# Mutating a nanobody against an ArnR1-like winged helix-turn-helix protein

The target is an ArnR1-like winged helix-turn-helix domain-containing protein, possibly just one domain of it.

Target sequence: MIIVNLDLELFRSILVAVKKAPSSIVKNNYSIRFDGVHPTTTDYHIHWLIQEGFLAAIDPEYKDREYDYINIELTPKGRQLLDLLTNQDNFEKARAILEDSAIPMTLDALLSVFMKQ

Starting nanobody, numbered sequentially along the chain: QVQLVESGGGLVQAGGSLRLSCAASGRTVDDLYTGWFRQAPGKERDIVAAIDGGGGSTYYADSVKGRFTISRDNAKNTVYLQMNSLKPEDTAVYYCNAIGLDPDTNDIINSWGQGTQVTVSS

Every structure and binding effect described here is computed, and none has been measured.

Step 1. The way I read the prediction, N106S is a loss for binding. In the parent, here the starting design, CDR3 residue N106 lies against K93 on a target helix and hydrogen-bonds to it through its own backbone. Serine keeps that backbone, yet the variant has no reliable binding pose, which suggests that the asparagine side chain helps hold the loop in place.

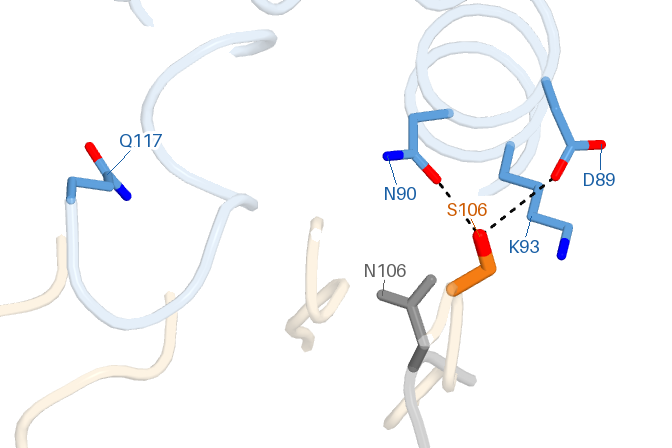
Binder N106S near target D89, N90, K93 and Q117, with the old side chain gray, the new one orange and target residues blue. The close-ups each come from a single predicted structure, whose polar contacts are dashed; the text follows the consensus of the predictions, so the two can differ.

Step 2. For binding to the target, G100M is predicted to be severely detrimental. G100 in CDR3 only grazes target V113, and with methionine there the binder finds no convincing placement. Glycine has no side chain and allows unusual backbone angles, so methionine may cost the loop either space or a bend it needs.

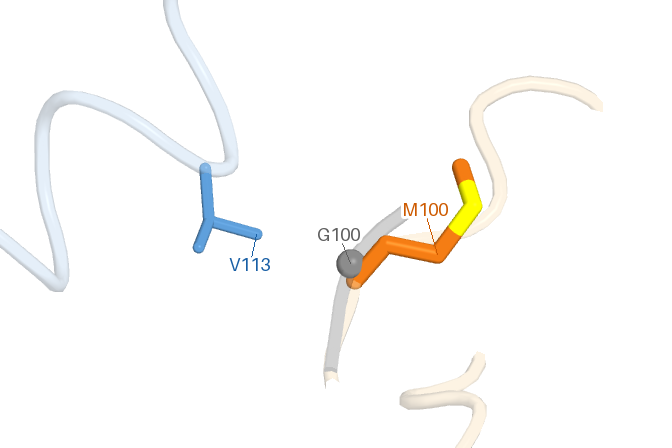
Binder G100M beside target V113, with the variant laid onto the parent's pose.

Step 3. Of the parent and the R27E variant, the better predicted binder is the variant. This CDR1 position makes no lasting target contact as either arginine or glutamate, and elsewhere binder I47 stops packing against target I103. The charge reversal might act at a distance, but the contacts do not explain the gain. R27E is carried forward.

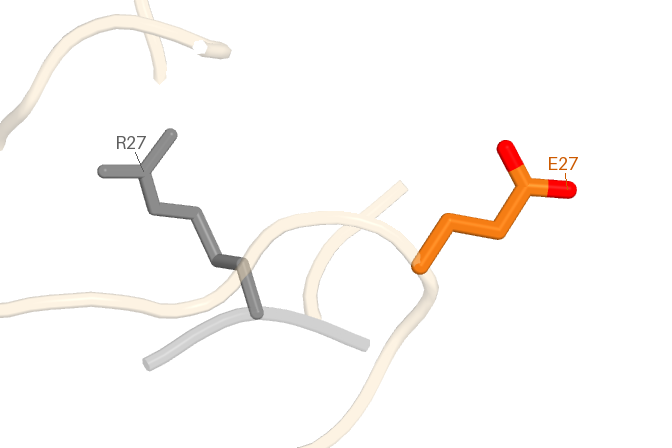
Binder R27E, with the old binder laid onto the new pose and no target residue close enough to draw.

Step 4. If D52N is applied to the binder, predicted binding drops sharply. D52 in CDR2 only brushes target S112. Asparagine is nearly the same shape but neutral, and it leaves the complex without a dependable pose. Such a light contact offers little explanation for so large an effect.

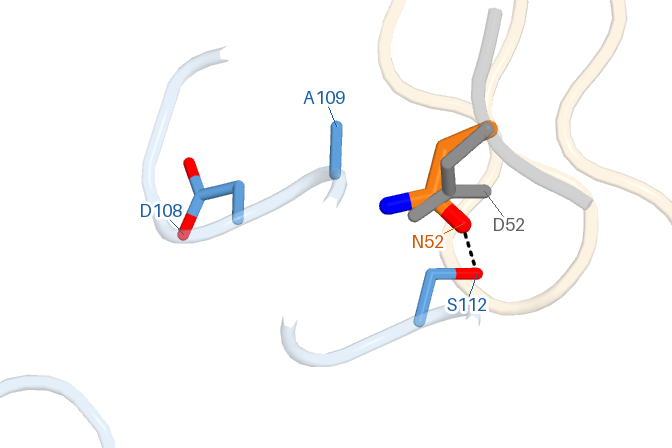
Binder D52N near target D108, A109 and S112.

Step 5. N106G in the binder's CDR3 greatly weakens modelled binding. The parent's backbone hydrogen bond from N106 to target K93 could in principle survive, but no trustworthy pose emerges. Together with serine, glycine suggests that a backbone contact can still depend on its side chain, perhaps because asparagine steadies the turn.

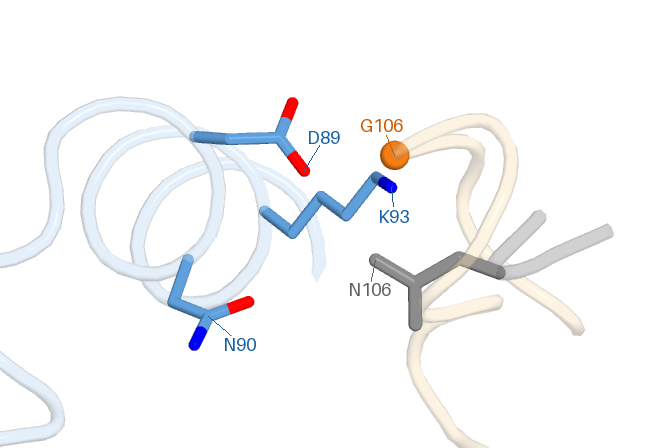
Binder N106G near target D89, N90 and K93, with the variant laid onto the parent's pose.

Step 6. As I read the model, Y33L is a gain for binding. Y33 in CDR1 packs against target I103, P104, M105 and A109 and hydrogen-bonds to the P104 backbone. Leucine keeps I103 and M105, gives up the rest and reaches V113, which binder L101 stops touching. A compact aliphatic side chain probably fits this hydrophobic patch, where a target loop meets a helix, well enough to outweigh the lost bond. Y33L joins the parent.

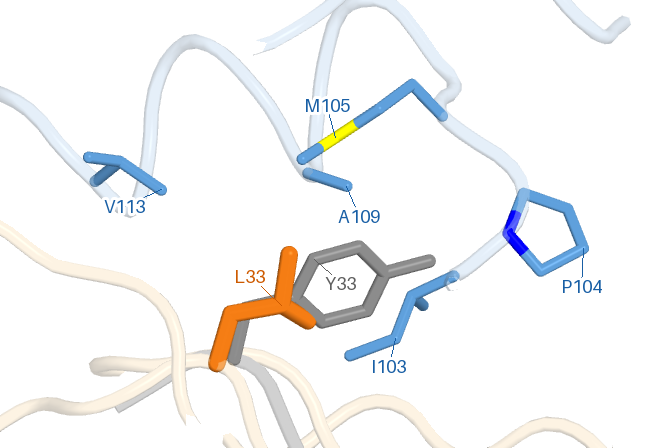
Binder Y33L among target I103, P104, M105, A109 and V113.

Step 7. For predicted binding, N97S is strongly detrimental. At the base of CDR3, asparagine and serine both make only glancing contact with target I103, and binder I99 even gains packing against target I97. The contacts do not account for the loss, though N97 may support the binder's own loop structure.

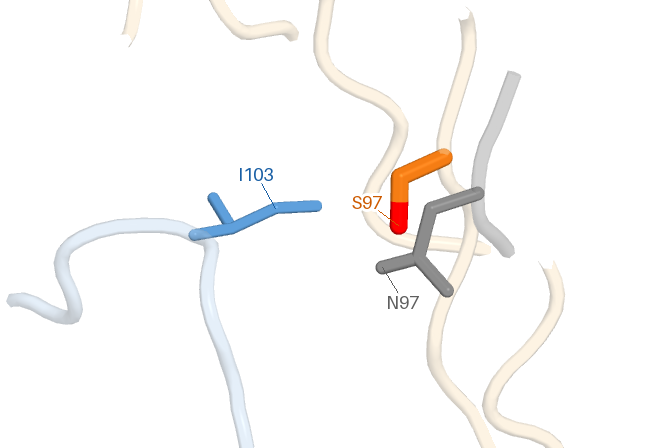
Binder N97S beside target I103.

Step 8. Between the parent and the D52Y variant, neither is the clearly better predicted binder. D52 now rests against target A109. Tyrosine keeps that contact, adds target I103 and hydrogen-bonds to the target's P104 backbone. Meanwhile binder L33 loses I103 and binder L101 regains target V113, so the changes may simply cancel. In this parent, at least, a negative charge at 52 appears dispensable. D52 stays.

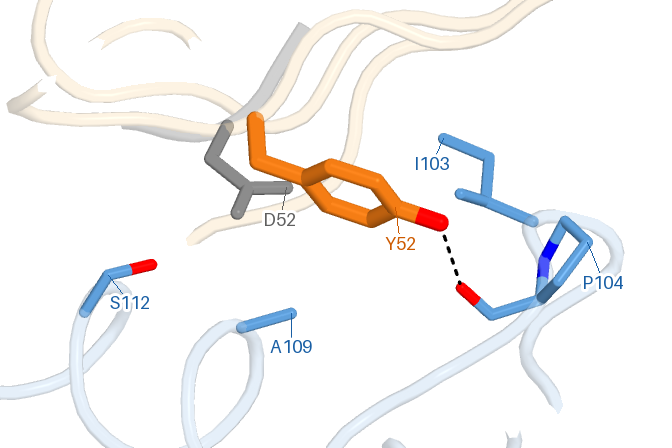
Binder D52Y near target I103, P104, A109 and S112.

Step 9. If L33I is applied, binding is expected to go down. Isoleucine keeps leucine's contacts with target I103, M105 and V113 and adds A109, while binder L101 picks up V113. More contacts evidently need not mean a better fit. Isoleucine branches closer to the backbone, which may suit this spot less well.

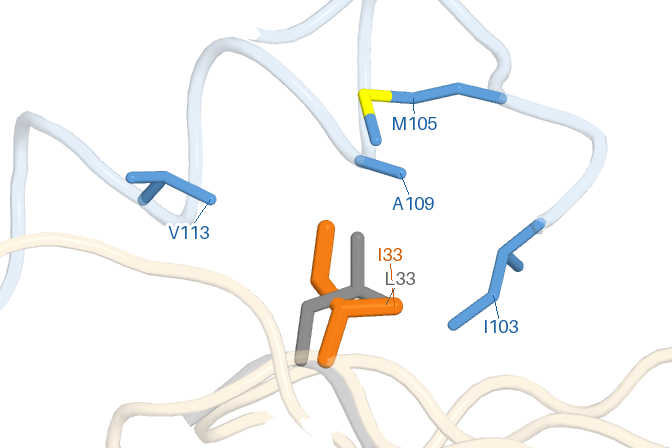
Binder L33I among target I103, M105, A109 and V113.

Step 10. L33K in CDR1 greatly weakens predicted binding. Lysine still lies along target I103 and M105 and hydrogen-bonds to the P104 backbone, but it loses V113. Binder D52 also leaves target A109, while binder I99 gains target I97. The likely cost is a charge placed in a hydrophobic patch, which the hydrogen bond does not repay.

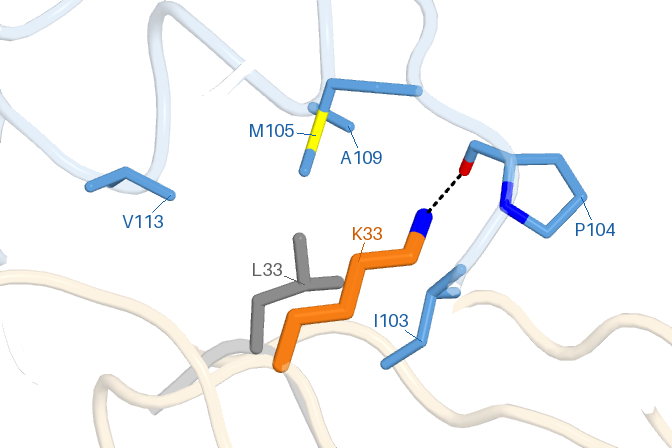
Binder L33K among target I103, P104, M105, A109 and V113.

Step 11. On my reading of the prediction, A50P is a large loss for binding. Alanine and proline at this CDR2 position both just skim target I103. Elsewhere, binder D52 loses target A109 and binder I99 gains target I97. Proline lacks a backbone NH and restricts the chain, so it may distort the strand that leads into CDR2.

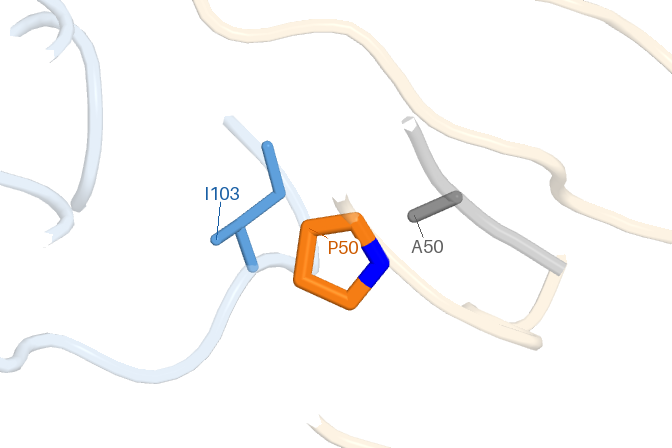
Binder A50P beside target I103.

Step 12. For binding to the target, I108E is computed to be highly detrimental. I108 in CDR3 packs against K93 and I97 on the target helix, whereas the glutamate variant has no well-defined pose. A nearby lysine might seem to invite a salt bridge, but its long stem is nonpolar, and that stem together with I97 probably favors a hydrophobic partner.

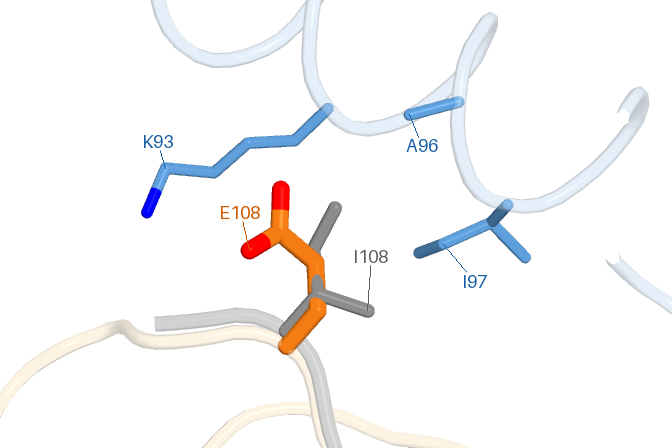
Binder I108E near target K93, A96 and I97.

Step 13. Of the parent and the G35S variant, the parent is by far the better predicted binder. G35, at the end of CDR1, lightly touches target I103, while serine holds no steady contact. The pose shifts, with binder L33 losing target I103 and M105 and binder D52 losing target A109. Glycine probably leaves room for I103 that even a small side chain takes away.

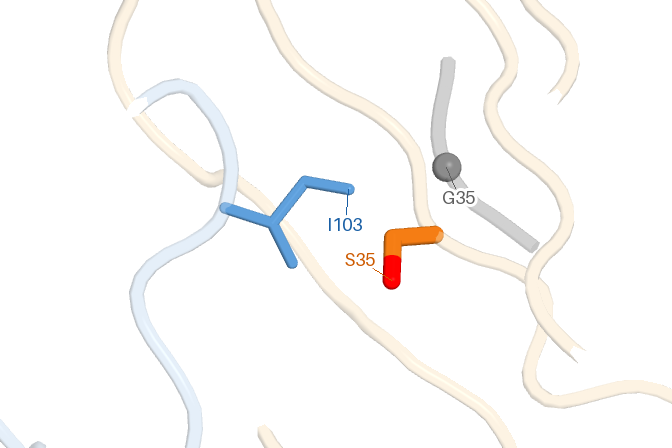
Binder G35S beside target I103.

Step 14. If I108D is applied, modelled binding falls steeply. The parent's isoleucine sits against target K93 and I97, and aspartate, like glutamate, yields no credible pose. Acids of both lengths fare badly, which points to the loss of hydrophobic packing more than to a problem of reach.

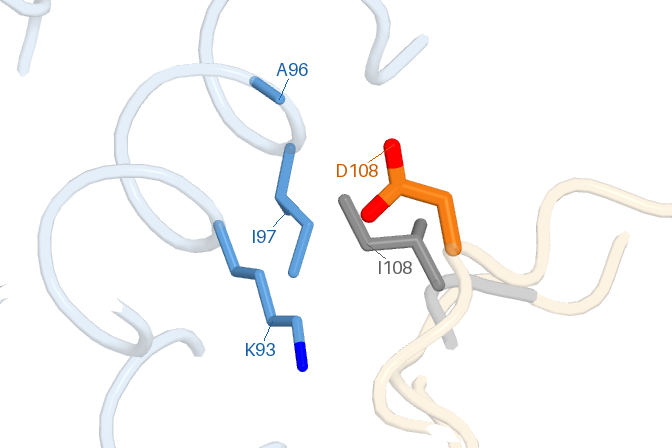
Binder I108D near target K93, A96 and I97, with the variant laid onto the parent's pose.

Step 15. P103Y in the binder's CDR3 strengthens predicted binding. The proline has no persistent target contact, and tyrosine just reaches K116 near the target's C-terminus. That faint touch hardly explains the gain, and releasing proline's constraint on the loop may also contribute. P103Y is carried forward.

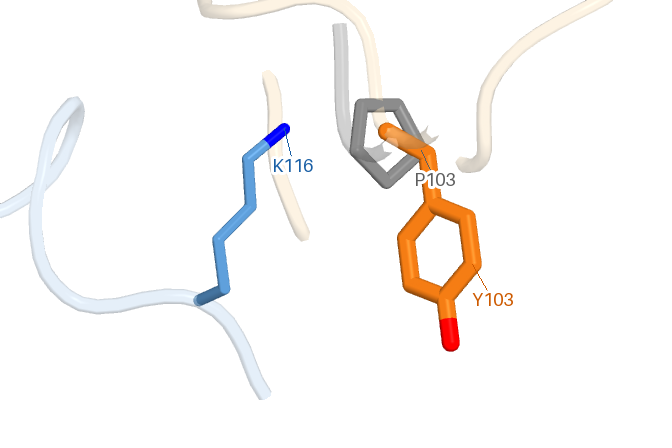
Binder P103Y beside target K116.

Step 16. The way I see the model, G100L is a heavy loss for binding. Glycine only grazes target V113, and the leucine variant cannot be placed with confidence. As with methionine, a hydrophobic side chain does not profit from the nearby valine, presumably because the loop needs glycine's small size or flexibility.

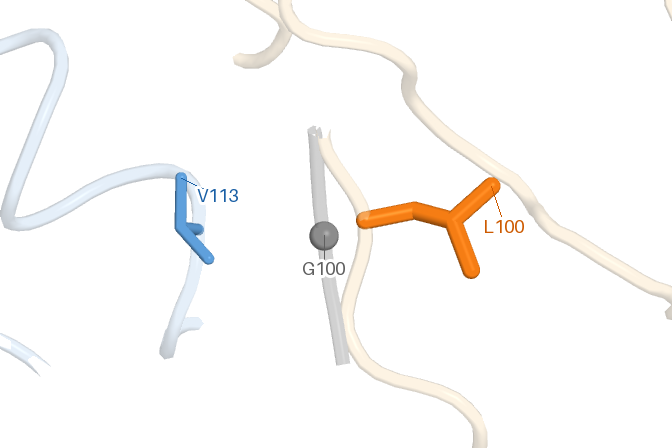
Binder G100L beside target V113.

Step 17. For predicted binding, L101I is neutral. L101 in CDR3 packs against target F114 and hydrogen-bonds through its backbone to target K116. Isoleucine keeps F114 and adds target K93 and V113 but loses that bond, while binder N106 now bonds to K93 through its side chain instead of its backbone. The trade appears even, and L101 stays.

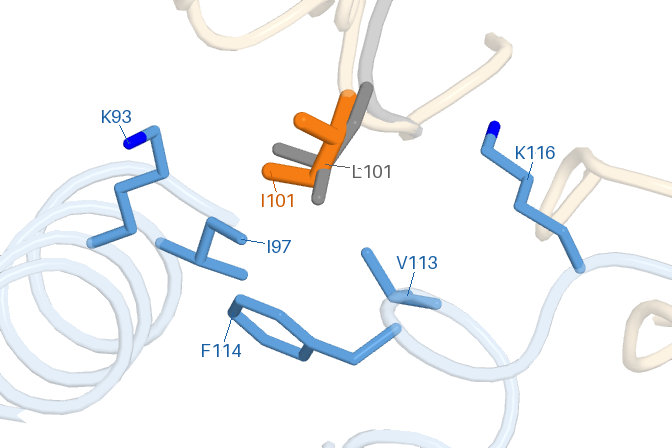
Binder L101I near target K93, I97, V113, F114 and K116.

Step 18. Of the parent and the Y59R variant, the variant is predicted to bind better. Y59 in CDR2 packs against target P104. Arginine instead hydrogen-bonds to the P104 backbone and lies against target T106, and the backbone of binder G53 gains a hydrogen bond to target S112. A long, flexible donor plausibly suits the exposed carbonyl of this target loop. Y59R is kept.

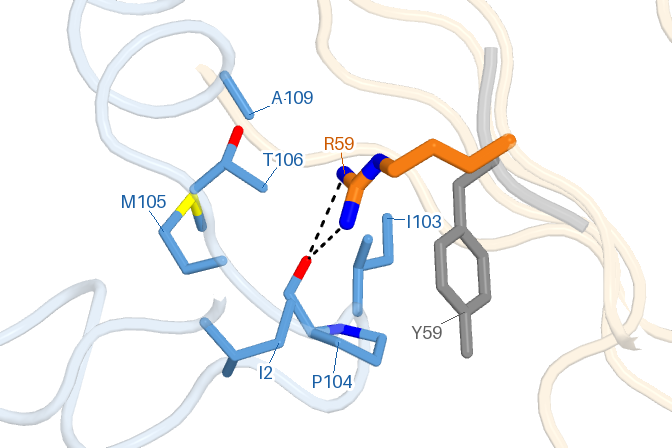
Binder Y59R near target I2, I103, P104, M105, T106 and A109.

The best design overall is R27E+Y33L+P103Y+Y59R. It is predicted to bind far better than the start, and its interface is modelled with confidence.

Final sequence: QVQLVESGGGLVQAGGSLRLSCAASGETVDDLLTGWFRQAPGKERDIVAAIDGGGGSTRYADSVKGRFTISRDNAKNTVYLQMNSLKPEDTAVYYCNAIGLDYDTNDIINSWGQGTQVTVSS

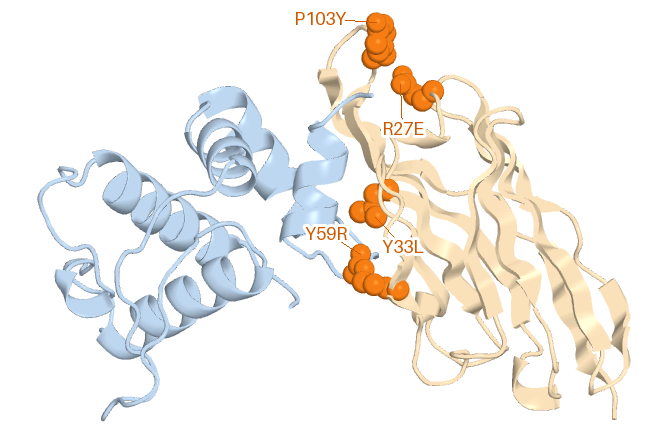
The whole final complex, with the target pale blue, the binder pale orange and side chains that differ from the start as orange spheres.

The predictions favor a hydrophobic center with hydrogen bonds around it. Binder L33 covers target I103, M105, A109 and V113, and leucine does better there than tyrosine, isoleucine or lysine. Framework residues F37, I47 and W112, none of them varied here, cradle the target's A102–P104 stretch. In CDR3, nonpolar I99 and I108 meet target I97, and either leucine or isoleucine at 101 serves against target F114.

At the edges, the predictions favor binder R59 bonding to the target's P104 backbone, N106 beside target K93, and aspartate or tyrosine at 52 against target A109. They also favor binder E27 and Y103 and the retention of N97, for reasons the contacts leave open. They argue against lysine at 33, acids at 108, asparagine at 52, proline at 50, smaller residues at 106, and added side chains at G35 or G100. A binder residue that hardly touches this target may still be difficult to replace.